Q: A tyrosine stands out among the many charged residues at this site on an XRE-family helix-turn-helix transcriptional regulator from Veillonellaceae.

The target is: MGQHFVDVMKKTRNEKGWTQYRLAKECGLSREMISKLELEMHSPMISTVERICSALGIEIVFKKKS

The starting nanobody is: EVQLVESGGGLVQAGGSLRLSCAASGFTISDWDTTWYRQAPGKEREWVAAIFSSGSTGYADSVKGRFTISRDNSKNTVYLQMNSLKPEDTAVYYCNVRYEDEYGEERQYWGQGTQVTVSS

Modelled complex:
Amino acid sequence: MGQHFVDVMKKTRNEKGWTQYRLAKECGLSREMISKLELEMHSPMISTVERICSALGIEIVFKKKS
Amino acid sequence: EVQLVESGGGLVQAGGSLRLSCAASGFTISDWDTTWYRQAPGKEREWVAAIFSSGSTGYADSVKGRFTISRDNSKNTVYLQMNSLKPEDTAVYYCNVRYEDEYGEERQYWGQGTQVTVSS
Repeated sequence: MGQHFVDVMKKTRNEKGWTQYRLAKECGLSREMISKLELEMHSPMISTVERICSALGIEIVFKKKS
Repeated sequence: EVQLVESGGGLVQAGGSLRLSCAASGFTISDWDTTWYRQAPGKEREWVAAIFSSGSTGYADSVKGRFTISRDNSKNTVYLQMNSLKPEDTAVYYCNVRYEDEYGEERQYWGQGTQVTVSS
């Protein structure tokens, strides 16, 4: 989960042309936190994932396995 | 003019030490995050150590306890002290800095790379 989230976060941020500063500002986190997450230094709390996804326009969807 | 100049690489025996330097000009390195990466032949480039503008540091598990990243603001330089070197540390080491320019755009600068070779 953490690696997939980080890959999606980086890709989406880059597609929007946003800096780490811009993403941090939009989600109310520090730029340092965004940088640490993109390096995978920390495992984010789900609430942090939700804030980042909200800022990037990403919906979190839980899908039951078949 | 923005420049990053890496130095300090070389050939060293296992168990030895090297100190890499990443000297910056044209910007204040302490305002931004600096990350050392390495790339061994046939492998993907991987981060090794980072120092953030706050002074906070982080290390990859493979180097924890052996490598120390530090910054000397008076010399506008970031260092990577590498102790207890192992053959698997053999790679080209790159420093990277990320910063936001005056127009709000994020930029990265890379050094040229410096070769570290650890013989057994």

How do they meet?

A: With each chain numbered sequentially, binder Asp33 pairs with target Arg31, framework Trp47 rests on target Leu39 and Met41, CDR2 faces target Glu32 and Lys36, and CDR3 reaches that tyrosine, Tyr21. Every structure and binding change here is computed, not measured. Each candidate mutates the parent, the best binder so far.

Q: What happens to binding with D33S, R98I and E106L? Asp33 bonds to target Arg31 and Ser35, Arg98 lies near target Arg13, and Glu106 pairs with Arg13 and touches Thr19.

A: Predicted binding gets much weaker, with no reliable pose. Losing both salt bridges probably outweighs any relief of repulsion between the arginines.

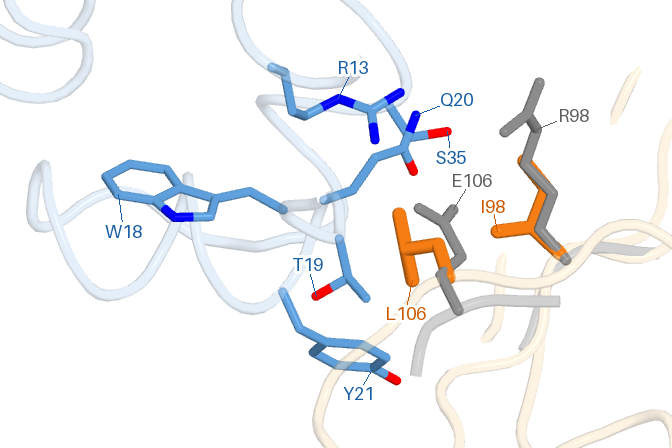
E106L and R98I are overlaid on the parent's pose, old side chains gray and new orange, near target Arg13, Thr19 and Gln20 in blue. Dashes in these pictures mark polar contacts in a single prediction; the description keeps to bonds found in a majority of the models.

Q: Classify the effect of W32F, S53W and G104S. Binder Trp32 has no steady contact, while Ser53 grazes target Arg31 and Gly104 grazes target Thr19.

A: Predicted binding decreases. The pose is uncertain, and such faint contacts don't explain the loss.

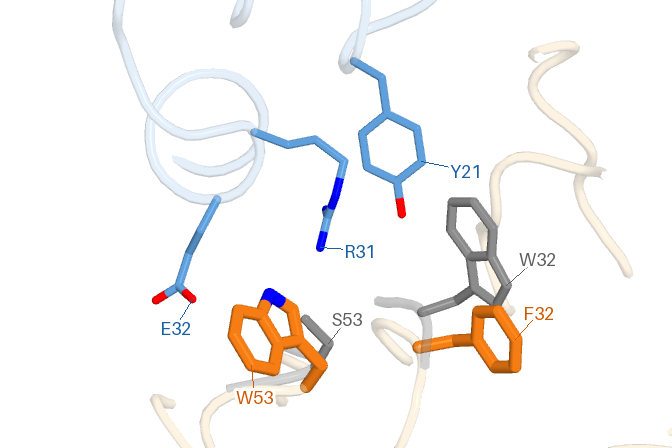
S53W and W32F appear with target Tyr21, Arg31 and Glu32.

Q: Does D33R, replacing the partner of target Arg31 and Ser35, favor or disfavor binding?

A: It disfavors modelled binding, and no clear pose emerges. The likely cause is the lost salt bridge, perhaps compounded by like charges meeting.

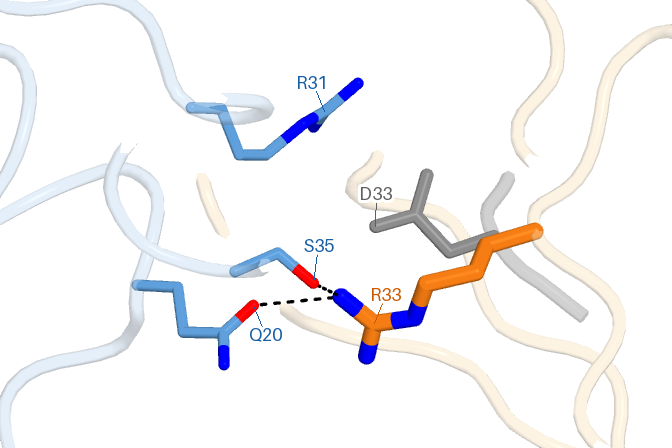
D33R appears with target Arg31 and Ser35.

Q: Tag D33F, at that same salt bridge: better, worse or tie?

A: Worse in the prediction, with placement unresolved. An uncharged ring also loses, suggesting that the carboxylate itself matters.

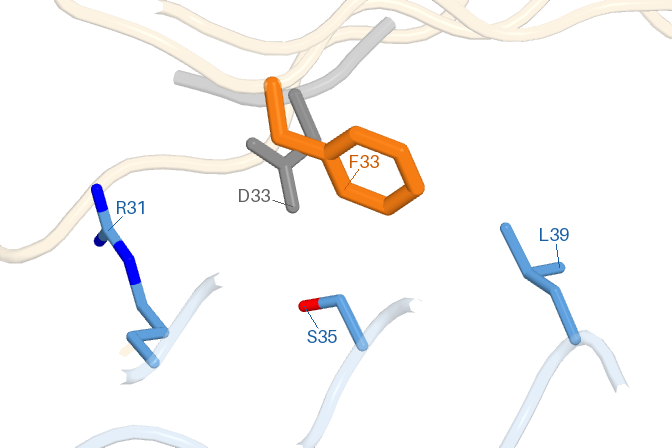
D33F appears with target Arg31, Ser35 and Leu39.

Q: How does binding shift, if at all, with G58D, G104T and E106D? The glycines brush target Met41 and Thr19 respectively, and Glu106 pairs with target Arg13.

A: The prediction shifts downward, without a dependable pose. A shorter acid may miss Arg13, or the new side chains may crowd the interface.

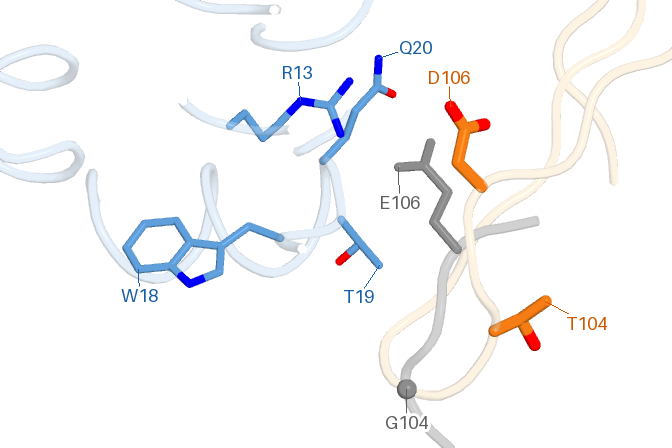
E106D and G104T appear with target Arg13 and Thr19.

Q: What happens with F52Y, G58A and E106A? Phe52 lies against target Glu32, Lys36 and Met41, Gly58 skims Met41, and Glu106 meets target Arg13 and Thr19.

A: Computed binding gets weaker, and the pose is unsettled. Added bulk near Met41 or the missing salt bridge could be responsible.

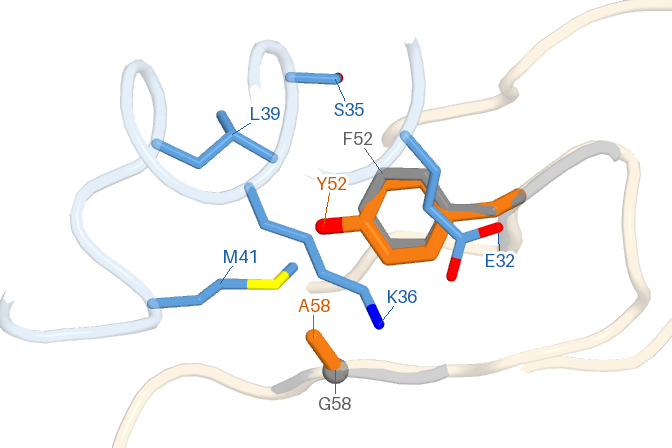
F52Y and G58A are overlaid on the parent's pose near target Glu32, Lys36 and Met41.

Q: Glu100 leans on target Tyr21. How would you classify E100D?

A: Predicted binding increases, making this the parent. Asp100 nestles against target Thr19, Gln20 and Tyr21 and hydrogen-bonds to the backbone of the latter two, while binder Glu102 gains contact with Tyr21. The shorter side chain probably places the same charge where backbone amides can hold it.

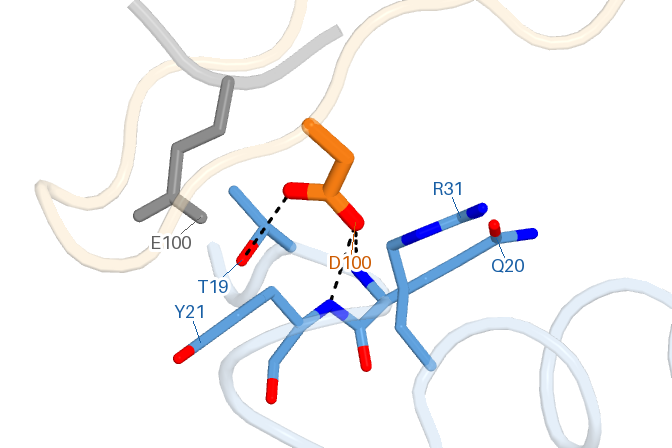
E100D appears with target Thr19, Gln20 and Tyr21.

Q: Do F52H, S54E and S56G favor binding or not? Phe52 covers target Glu32, Lys36 and Met41. Both serines hydrogen-bond to Glu32, and Ser56 also to Lys36.

A: They strongly disfavor predicted binding, leaving no trustworthy pose. Plausibly, packing and hydrogen bonds suffer while the new acid repels Glu32.

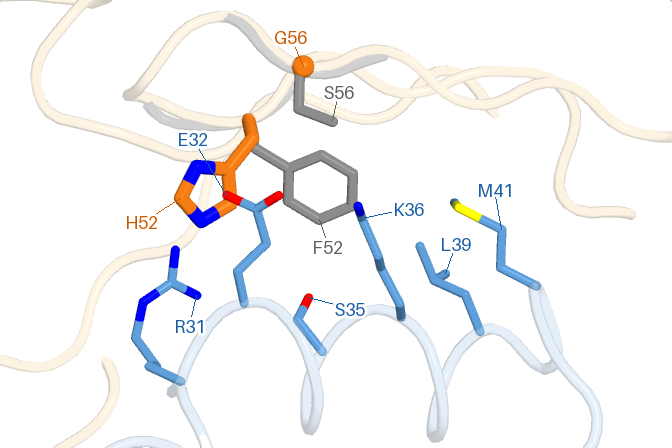
F52H and S56G are overlaid on the parent's pose near target Glu32, Lys36 and Met41.

Q: Is S54I alone better, worse or a tie? Ser54 hydrogen-bonds to target Glu32.

A: Worse, as modelled. Ile54 presses against Glu32, binder Asp33 gains a hydrogen bond to target Ser35, and Phe52 adds contact with target Ser35 and Leu39. These gains apparently cannot replace a hydroxyl beside the acid.

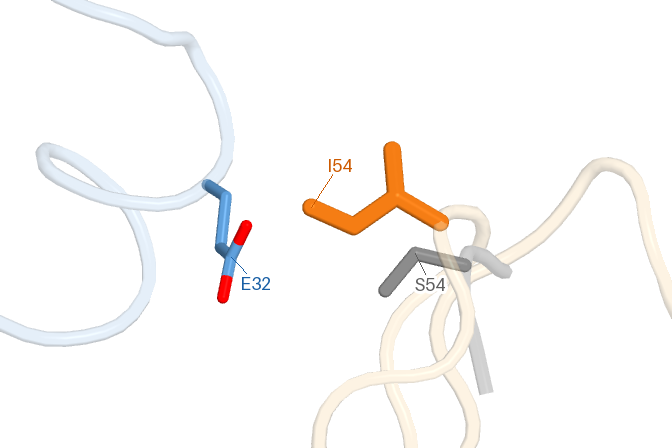
S54I appears with target Glu32.

Q: How does binding shift with D101W, G104H and E106Q? Asp101 grazes target Thr19 and Tyr21, Gly104 grazes Thr19, and Gln would replace Glu106's salt bridge to target Arg13.

A: The prediction shifts upward, and all three join E100D in the parent. Trp101 lies against target Tyr21 and Arg31, Gln106 touches Thr19, and His104 only skims the target. Binder Glu102 and Tyr103 gain backbone hydrogen bonds to Thr19, which Asp100 leaves, and Tyr103 replaces Glu102 against Tyr21. Broader aromatic packing may explain the gain, though no mutation is isolated.

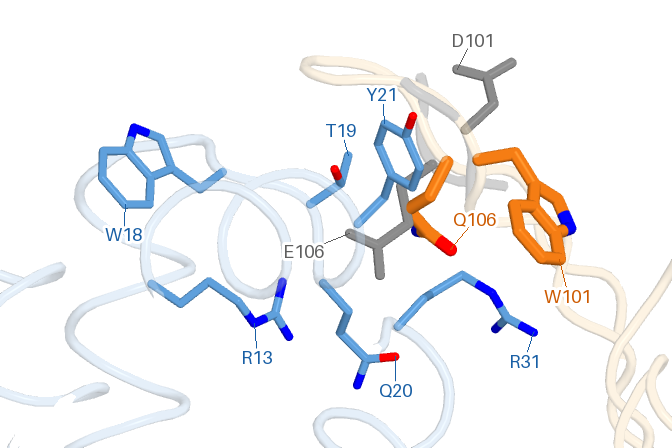
D101W and E106Q appear with target Arg13, Thr19, Tyr21 and Arg31.

Q: What happens with D33P, S56N and Y103F? Asp33 pairs with target Arg31, Ser56 bonds to target Glu32 and Lys36, and Tyr103 lies along target Tyr21, Arg22 and Lys25.

A: Expected binding gets much weaker, with no convincing pose. Proline removes the salt bridge and may distort CDR1, though the other mutations could contribute.

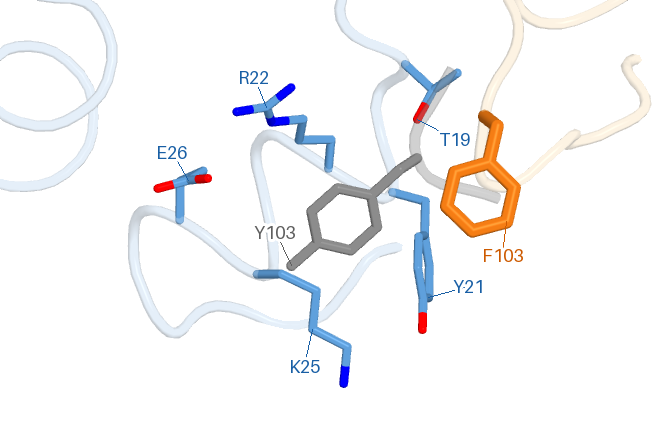
Y103F is overlaid on the parent's pose near target Tyr21, Arg22 and Lys25.

Q: Classify D33Y, F52Y and Y103I, which replace partners of the target's Arg31, Met41 patch and Tyr21 helix, respectively.

A: Predicted binding decreases sharply, and placement is uncertain. Three contact regions change together, so the cause can't be assigned.

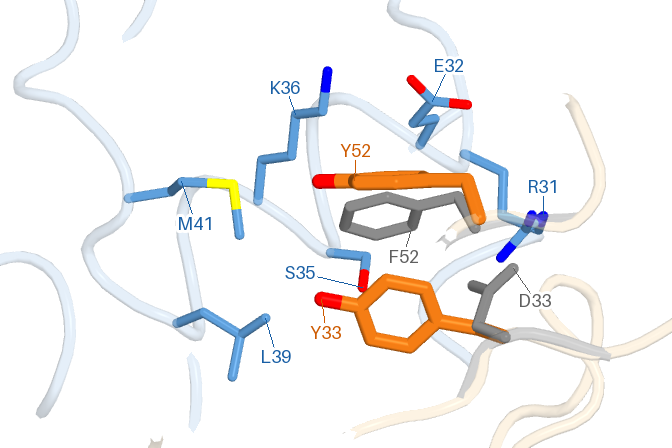
F52Y and D33Y are overlaid on the parent's pose near target Arg31, Lys36 and Met41.

Q: Do S53Y, D100S and W101E favor or disfavor binding? Ser53 brushes target Arg31, Asp100 holds the backbone of target Gln20 and Tyr21, and Trp101 spans Tyr21 and Arg31.

A: They disfavor computed binding. Tyr53 still only brushes Arg31, Ser100 makes a backbone hydrogen bond with it, and Glu101 keeps just Tyr21. Losing the aspartate's bonds and the indole's breadth probably costs more than is gained.

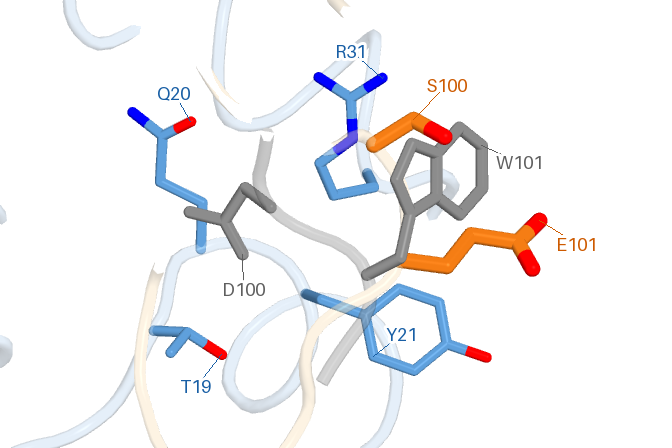
D100S and W101E appear with target Gln20, Tyr21 and Arg31.

Q: Tag D33T, Y103H and H104I. Asp33 pairs with target Arg31, Tyr103 lines the target's Tyr21 helix, and His104 skims target Gly17, Thr19 and Arg22.

A: Far worse by prediction, with no settled pose. The lost salt bridge is a likely contributor, perhaps alongside the smaller ring at 103.

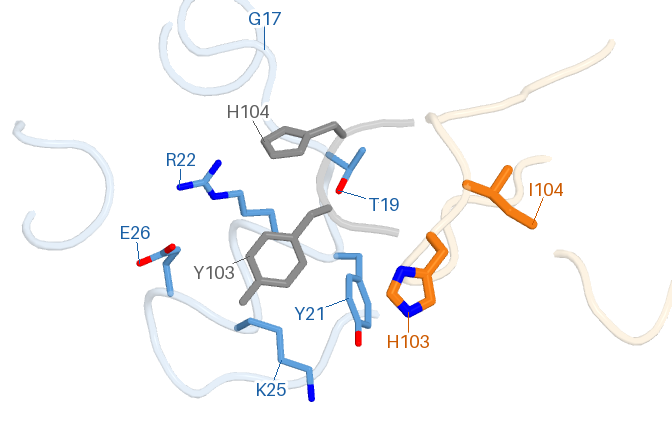
Y103H and H104I are overlaid on the parent's pose near target Thr19, Tyr21 and Arg22.

Q: How does binding shift with F52S alone, replacing the ring against target Glu32, Lys36 and Met41?

A: The prediction shifts steeply downward, without a reliable pose. Serine is probably too small and polar to cover the methionine and the carbon stems of the charged residues.

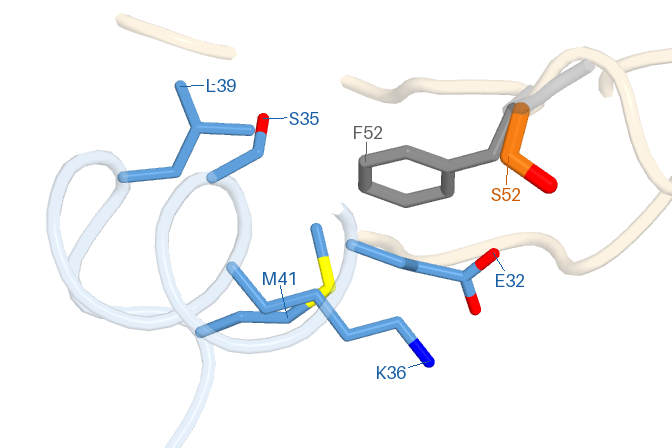
F52S is overlaid on the parent's pose near target Glu32, Lys36 and Met41.

Q: What happens with E102V? Glu102 makes a backbone hydrogen bond to target Thr19.

A: Modelled binding gets much weaker. That bond survives and Asp100 gains contact with target Arg31, but Trp101 leaves target Tyr21. Branched valine may reshape the loop, though the contacts hardly explain so large a drop.

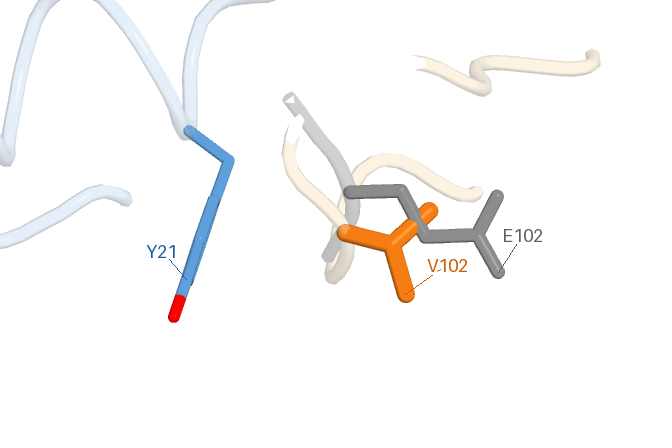
E102V appears with target Tyr21.

Q: Classify D33Y alone, at the salt bridge to target Arg31.

A: Predicted binding decreases greatly, and the pose is unresolved. As with arginine and phenylalanine, the missing carboxylate is the likely reason.

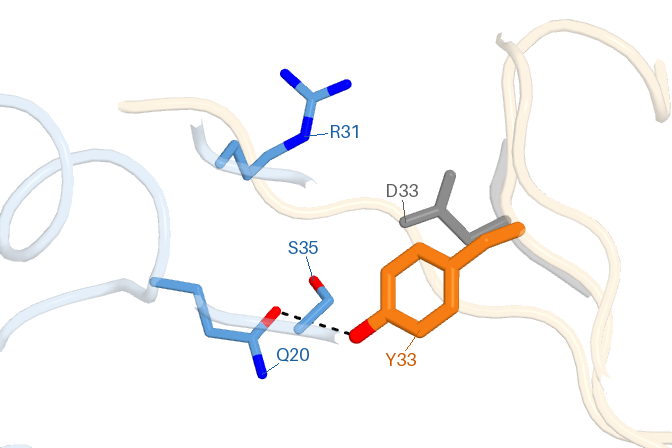
D33Y appears with target Arg31 and Ser35.

Q: Do F52I, W101E and E105P favor binding or not? Phe52 covers the target's Met41 patch, Trp101 meets target Tyr21 and Arg31, and Glu105 grazes target Thr19.

A: They strongly disfavor predicted binding, with no clear placement. Removing both aromatics probably strips away packing, and proline may strain CDR3.

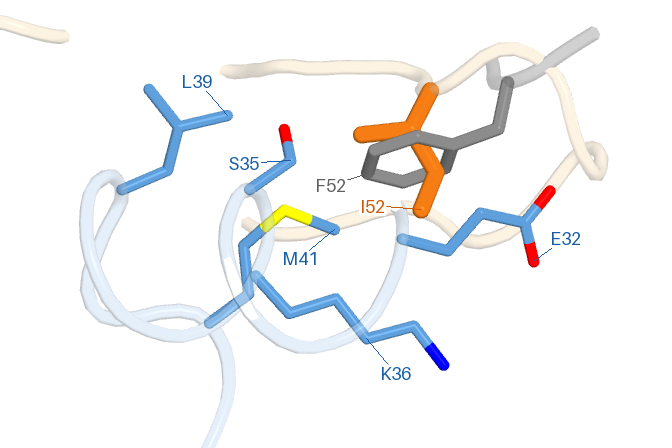
F52I is overlaid on the parent's pose near target Glu32, Lys36 and Met41.

Q: Which candidate is best overall?

A: The one carrying E100D, D101W, G104H and E106Q. It is predicted to bind far better than the start, with moderate confidence in its interface.

Its sequence is: EVQLVESGGGLVQAGGSLRLSCAASGFTISDWDTTWYRQAPGKEREWVAAIFSSGSTGYADSVKGRFTISRDNSKNTVYLQMNSLKPEDTAVYYCNVRYDWEYHEQRQYWGQGTQVTVSS

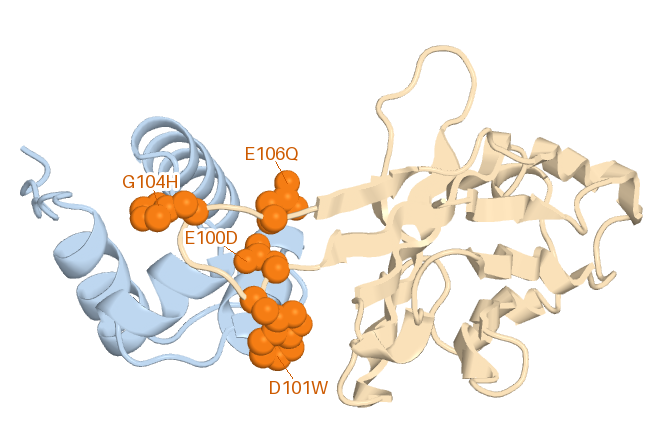
The final complex shows the target pale blue, the binder pale orange and the mutated side chains as orange spheres.

Q: What does this target want from a binder?

A: The predictions favor aspartate at binder position 33 for target Arg31, and at 100 for the backbone of target Gln20 and Tyr21. They favor Phe52 over target Glu32, Lys36 and Met41, and a small hydroxyl at 54 for Glu32. Binder Trp47 and Ser56 complete that patch, while aromatic Trp101 and Tyr103 meet target Tyr21, though none of these four is tested alone. The salt bridge to target Arg13 appears dispensable, at least alongside Trp101 and His104. The predictions argue against removing the acid at 33, losing the phenyl ring at 52, or putting branched hydrophobic residues at 54 or 102.